This site on an AlpA family transcriptional regulator from Roseobacteraceae posed a mixed chemical problem. Its helices presented arginines and a lysine around a tyrosine and an alanine, while the neighbouring strands and loop offered a histidine and a proline. An 84-residue minibinder had to cover the nonpolar patches while accommodating the charges beside them.

Target sequence: MPDVPKLISVKETANLLSVSRATLYRIQKRDPRFPEPLHLSPGCVRWRADQISAYIKVLTPAEKCTEAD

Starting binder: SNPVIEDDIEALLDSLFKQLKMLLGKKEAKRIYEEIKNMIENREPASGREFAERAKKLLKEKGASQLNELAEDLAKEYAKYLAQ

In silico complex, binder last:
Amino acid sequence: MPDVPKLISVKETANLLSVSRATLYRIQKRDPRFPEPLHLSPGCVRWRADQISAYIKVLTPAEKCTEAD
Amino acid sequence: SNPVIEDDIEALLDSLFKQLKMLLGKKEAKRIYEEIKNMIENREPASGREFAERAKKLLKEKGASQLNELAEDLAKEYAKYLAQ
């Protein structure tokens, strides 16, 4: 069983979010909640998969309980 | 024009500048960034393919070929920009 967080590429991150690579960079620029990337070396940008998963879960609306009068 | 295409171009340019700074320092990064930005704004390359070739050549001359993927990403958006 893998216990260590996986690092994913720009392509893998975009695929996980179902967006283009260009849209991913726009999200990163515009949304302060988006996880900071890891720059392992120049031109080698990665994200922790668990942080991306957590970001996606924060975007899911909380379930609401609404009581009618 | 389509504001999403322009926003995507802006975001890719910002990422390119950030990574150029890490590779080459602020002065050289700004010079390359400005050259690529001007190519886009002036519509100098006739196609996305020509843009990619010119951008990659510039990056290679400056020792920044590890950023070729960003140049390809920009080329795709540039092709859309030309098509409007």

All structures and outcomes here were computed, not measured. Each step modified the incumbent, meaning the best design so far, and was compared with it. Residues belong to the binder unless marked as the target's.

## Step 1: M22K and E77A

For the M22K/E77A variant, the predicted strength of binding shrank sharply. M22 on helix 1 had rested against target H39, and E77 on helix 4 against target A22. The variant could not be placed reliably, leaving the cause unresolved, and the starting design stayed.

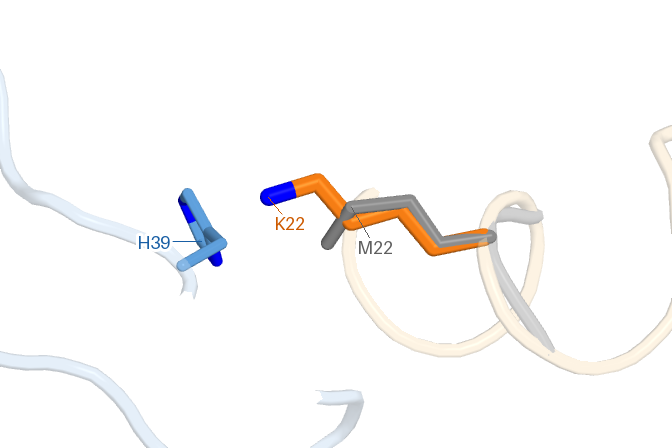
M22K beside target H39, laid onto the earlier pose, with the old side chain gray, the new one orange and target residues blue. These views use one predicted model apiece and draw its polar contacts as dashes; only those that persist from model to model count as bonds in the text.

## Step 2: D14Y and Q66R

With D14Y and Q66R, modelled binding went down steeply, and no dependable pose emerged. Tyrosine could not replace the salt bridge from D14 to target K29, and arginine added charge to a loop position that had touched target P42. Making the binder more positive may have suited this basic site poorly.

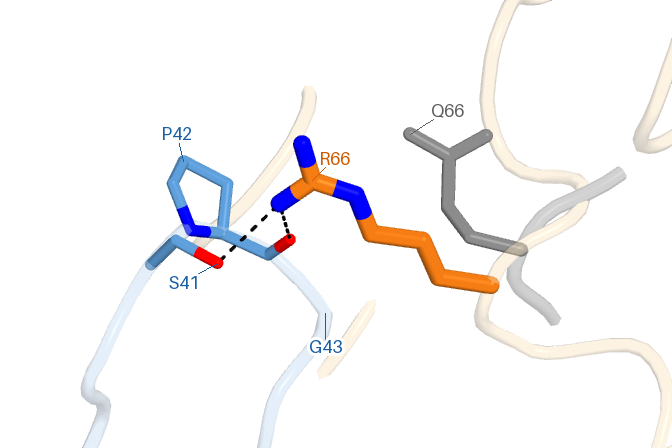
Q66R with target S41, P42 and G43.

## Step 3: L23Q and E69D

Edited by L23Q and E69D, the binder was expected to bind far less strongly. L23 had offered a nonpolar surface to target P42, and E69 had paired with target R21. The former became polar and the latter shorter, but the pose was too uncertain to show which mattered.

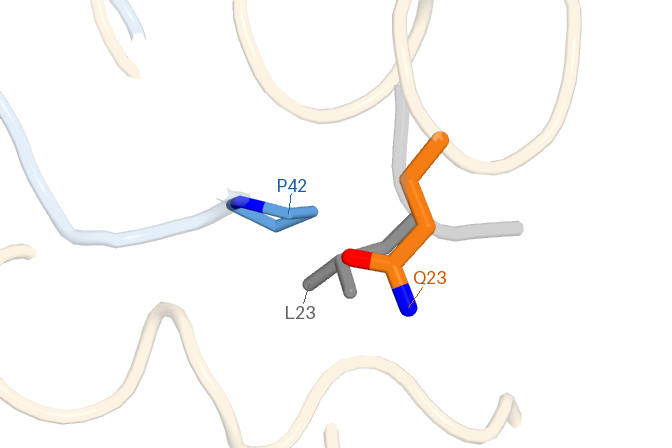
L23Q with target P42.

## Step 4: S15E and Q66D

For the S15E/Q66D variant, predicted binding strength grew greatly, making it the incumbent. E15 kept serine's contact with target Y25 and added a hydrogen bond to target H39. D66 only grazed target P42 and G43, while neighbouring L67 settled against that proline. Glutamate's reach, the new loop packing and the extra negative charge could all have contributed.

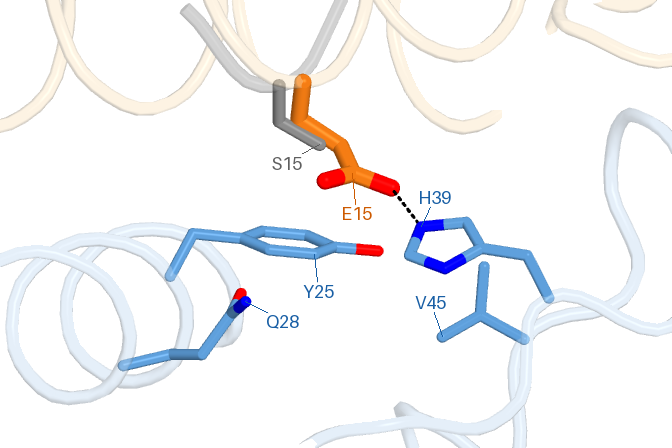
S15E with target Y25, Q28, H39 and V45.

## Step 5: L70R and D73S

Making L70R and D73S sent predicted binding far down. On helix 4, L70 had lain against target Y25 and D73 had formed a salt bridge with target R21. No reliable pose remained, plausibly because a hydrophobic contact became charged just as an acidic partner disappeared.

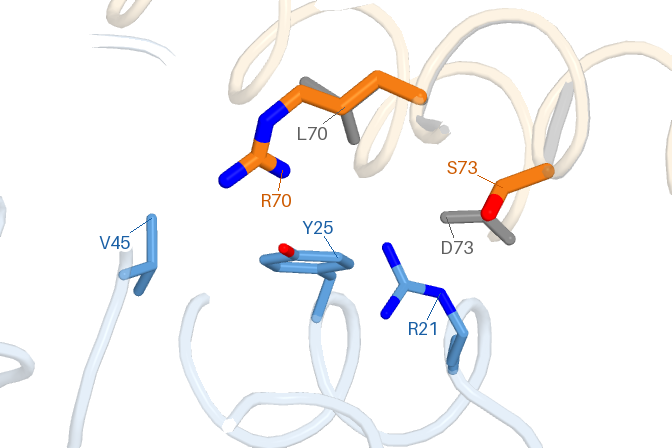
D73S and L70R laid onto the earlier pose, with target R21, Y25 and V45.

## Step 6: E10R and L67K

Carrying E10R and L67K, the binder was predicted to bind much less strongly, with no convincing placement. E10R reversed a charge that had paired with target K29, and L67K put lysine where leucine had covered target P42. Either repulsion or poorer nonpolar packing could account for it.

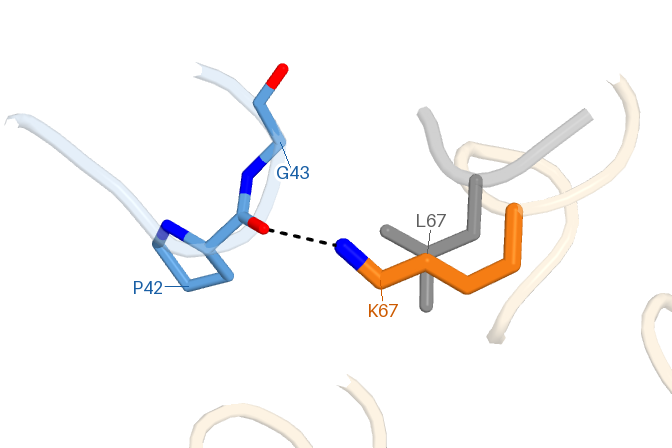
L67K with target P42 and G43.

## Step 7: E10R, E69I and D73E

For the E10R/E69I/D73E variant, computed binding strength fell sharply. All three positions had formed salt bridges, E10 with target K29 and the others with target R21. Reversing one charge, removing another and lengthening the third side chain may have disrupted those pairings, though the new contacts could not be resolved.

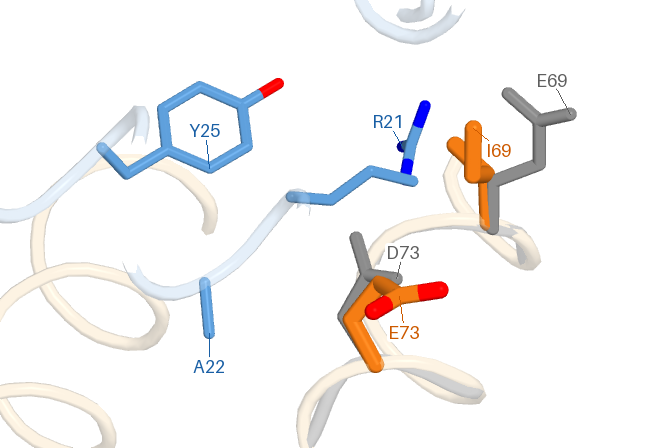
D73E and E69I laid onto the earlier pose, with target R21, A22 and Y25.

## Step 8: E10D and D14E

With E10D and D14E, modelled binding went down. The longer E14 kept its salt bridge to target K29 and also leaned against it, but the shorter D10 lost its bridge and scarcely reached that lysine. Net charge was unchanged, which suggested that the placement of the carboxylates mattered.

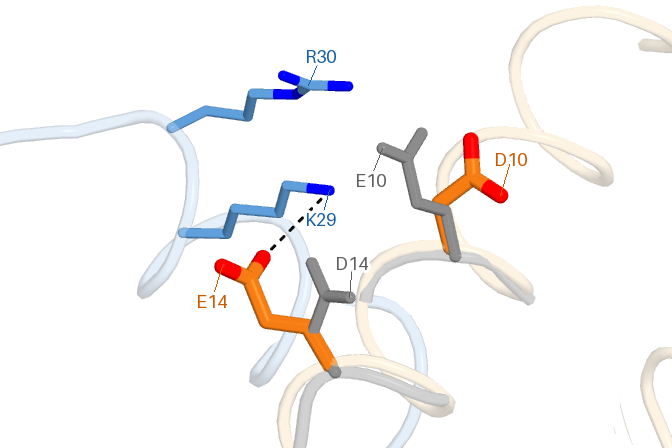
D14E and E10D with target K29 and R30.

## Step 9: D14Q and L67V

After D14Q and L67V, the binder was expected to bind less strongly. Neutral Q14 touched target K29 without a salt bridge, and the smaller V67 only brushed target P42 and G43. E10 also lost its bridge to target K29, and Q19 its packing against target H39, so the damage appeared to spread.

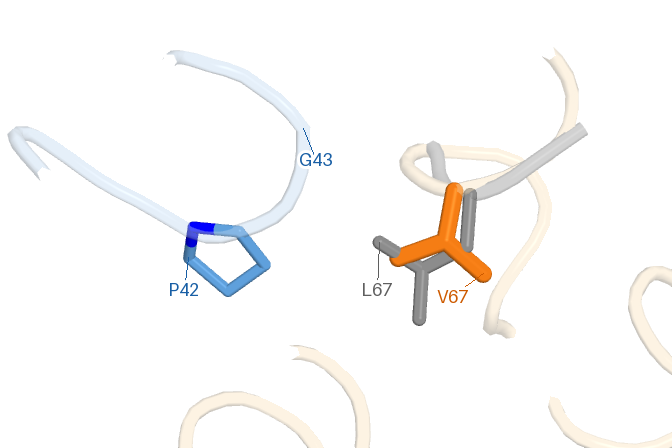
L67V with target P42 and G43.

## Step 10: D8W and Q19L

For the D8W/Q19L variant, predicted binding strength shrank drastically, leaving no trustworthy pose. D8 had touched target A22 and paired with target R26, while Q19 had lain against target H39 and hydrogen-bonded to the backbone of target G43. Neither hydrophobic replacement could reproduce its predecessor's polar interaction, a likely cost.

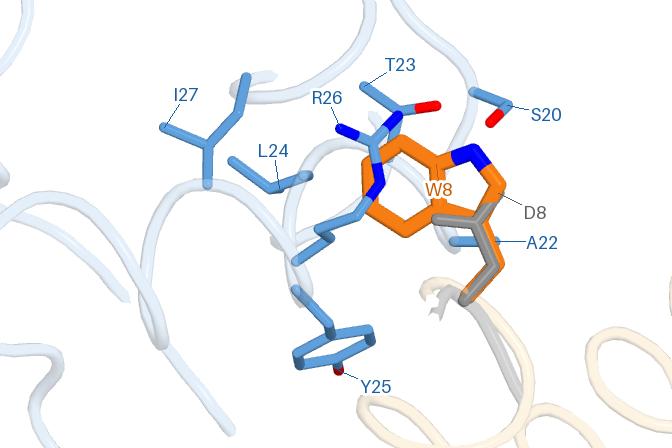
D8W laid onto the earlier pose, with nearby target residues including A22, T23 and R26.

## Step 11: L12W and L70Y

Introducing L12W and L70Y drove computed binding far down. Both leucines had contacted target Y25, with L12 also meeting target A22. Bulkier aromatic rings may have crowded this patch, although the variant's placement was too doubtful to confirm that.

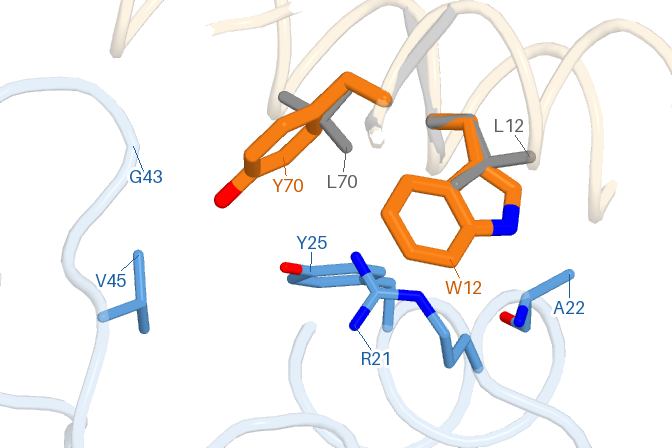
L12W and L70Y laid onto the earlier pose, with target residues including R21, A22 and Y25.

## Step 12: A11G and E69I

Edited by A11G and E69I, the binder was predicted to bind less strongly. A11 had nestled against target Y25 and R26, which glycine hardly reached. I69 touched target R21 but gave up the salt bridge, while D14 gained packing against target K29. Losing alanine's methyl group may have cost both contact and helix stability.

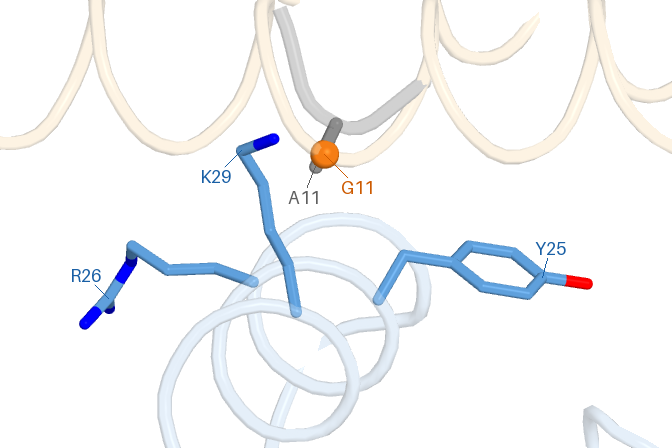
A11G with target Y25, R26 and K29.

## Step 13: Q19T and E77T

For the Q19T/E77T variant, modelled binding strength dropped a long way. T19 met target P42 but lost glutamine's contact with target H39 and its hydrogen bond to target G43. T77 only skimmed target A22.

Although E69 gained packing against target R21, K18, M22 and L67 lost theirs against target H39, S41 and P42, respectively. That pattern suggested Q19 had helped seat this end of the interface.

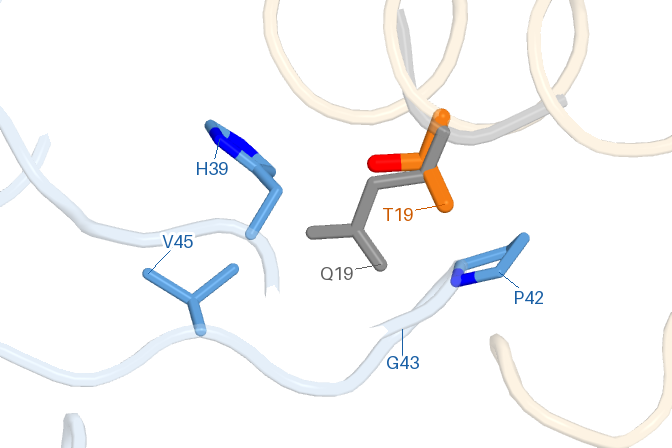
Q19T with target H39, P42, G43 and V45.

## Step 14: D8E and E69Q

With D8E and E69Q, predicted binding went up, and both joined the incumbent. E8 retained the contact with target A22 and the salt bridge to target R26, while adding packing against target T23 and R26 and a hydrogen bond to that threonine. A11 also reached target K29. Q69 rested against target R21 without a salt bridge, so that pairing seemed dispensable here.

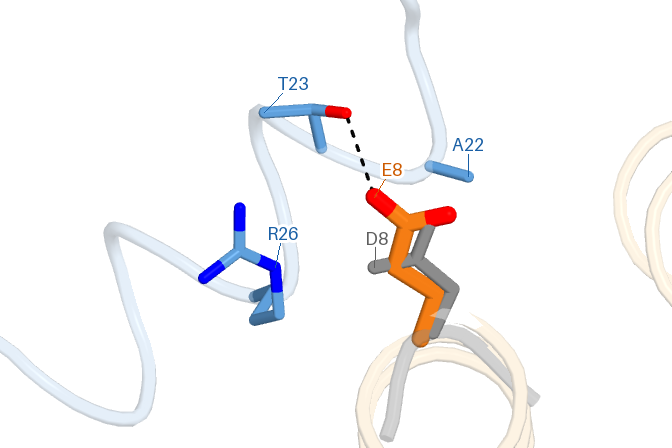
D8E with target A22, T23 and R26.

## Step 15: D7E, L23A and E53R

Given D7E, L23A and E53R, the binder was expected to bind more strongly, and all three substitutions were carried forward. E7 still lay against target R26 but lost the salt bridge to target R30. A23 kept the contact with target P42, and position 53 on helix 3 had no lasting target contact before or after. These contacts did not explain the gain.

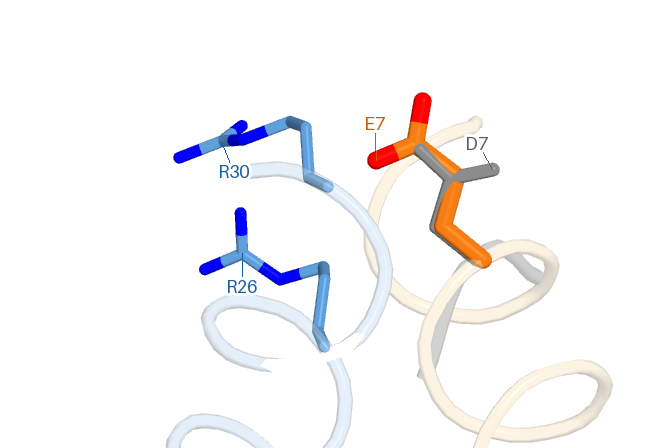
D7E with target R26 and R30.

## Step 16: A11G, K18L and L70F

For the A11G/K18L/L70F variant, computed binding strength shrank greatly. L18 still met target H39 and F70 still met target Y25, but G11 surrendered alanine's close fit against target Y25, R26 and K29. That was the clearest structural loss, though the other substitutions could have shared the blame.

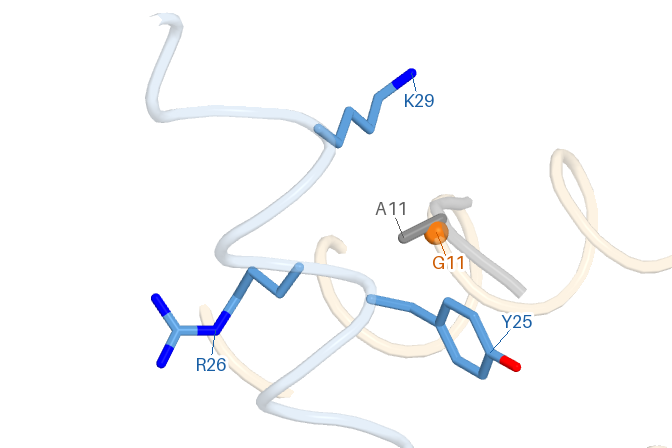
A11G with target Y25, R26 and K29.

## Step 17: A11S, M22V and L70R

Making A11S, M22V and L70R lowered predicted binding severely, and the pose became unreliable. Serine added a hydroxyl at a snug position, valine shortened a side chain that had spanned target H39, S41 and P42, and arginine brought charge to the leucine position beside target Y25. Any of these could have spoiled the packing.

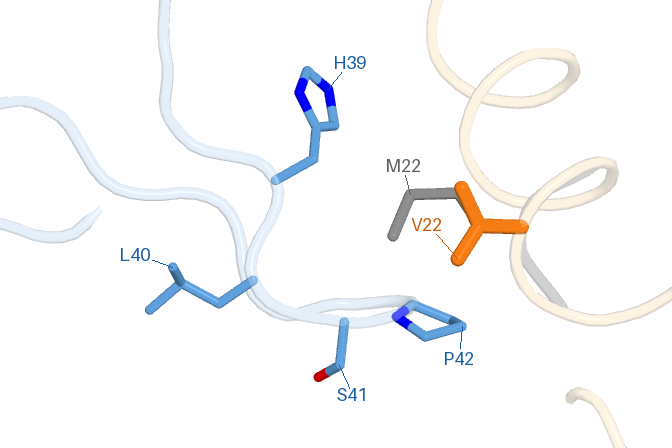
M22V laid onto the earlier pose, with target H39, L40, S41 and P42.

## Step 18: V4R, E8D and E15A

After V4R, E8D and E15A, the binder was predicted to bind less strongly. R4 kept valine's contact with target R26 but brought like charges together. D8 retained its salt bridge while losing the packing on target T23 and R26 and the hydrogen bond to that threonine. A15 still touched target Y25 but could not hydrogen-bond to target H39.

E7, Q19 and M22 also lost packing against target R26, H39 and P42, respectively. The result was consistent with both glutamates being useful, without isolating either.

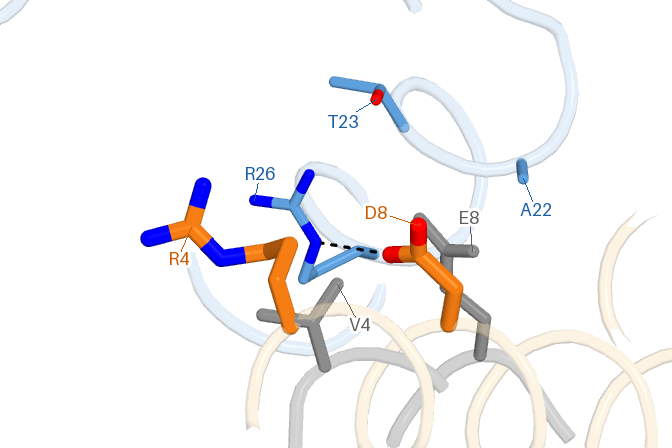
E8D and V4R with target A22, T23 and R26.

## Step 19: E10A, A11Q and E15R

For the E10A/A11Q/E15R variant, modelled binding strength fell steeply, with no credible pose. E10 had by then been only glancing off target K29. The likelier culprits were glutamine's bulk in alanine's place and the reversed charge beside target Y25 and H39.

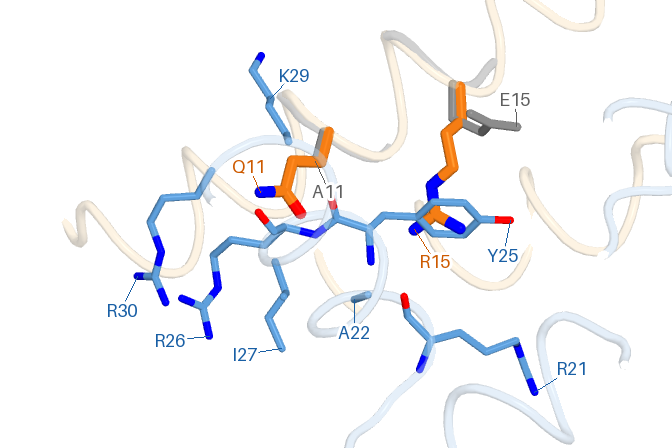
A11Q and E15R laid onto the earlier pose, with target residues including Y25, R26 and K29.

## The resulting design

The best design came from step 15 and carried D7E, D8E, S15E, L23A, E53R, Q66D and E69Q. It had a confidently modelled interface and was predicted to bind far better than the start.

Final binder: SNPVIEEEIEALLDELFKQLKMALGKKEAKRIYEEIKNMIENREPASGREFARRAKKLLKEKGASDLNQLAEDLAKEYAKYLAQ

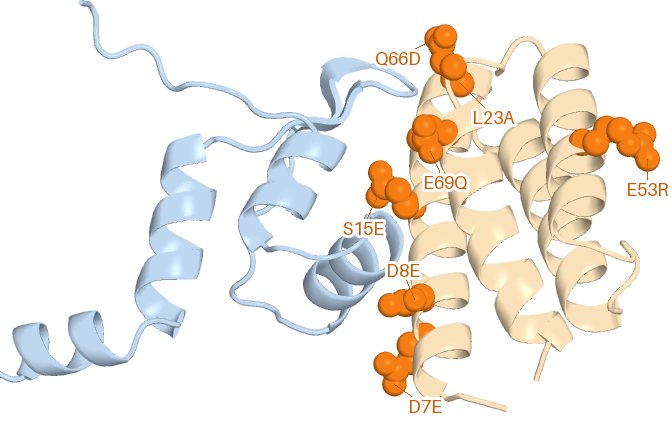
The final complex, with the target pale blue, the binder pale orange and side chains that differ from the start as orange spheres.

Because substitutions always came in groups, the preferences at single positions remained inferences. Around target Y25, the predictions favored compact nonpolar packing from A11, L12 and L70. Around that they favored well-placed acids: E8 for target T23 and R26, D14 for target K29, E15 for target H39 and D73 for target R21. Along the target's strand and loop, they favored Q19 for its hydrogen bond to the backbone of target G43, with nonpolar M22, A23 and L67 against target P42.

Not every salt bridge was needed, since those at positions 7 and 69 disappeared in improved designs. The predictions went against variants that replaced A11, put aromatic rings in place of the central leucines, removed the Q19 amide or introduced positive charge on the face meeting this basic site.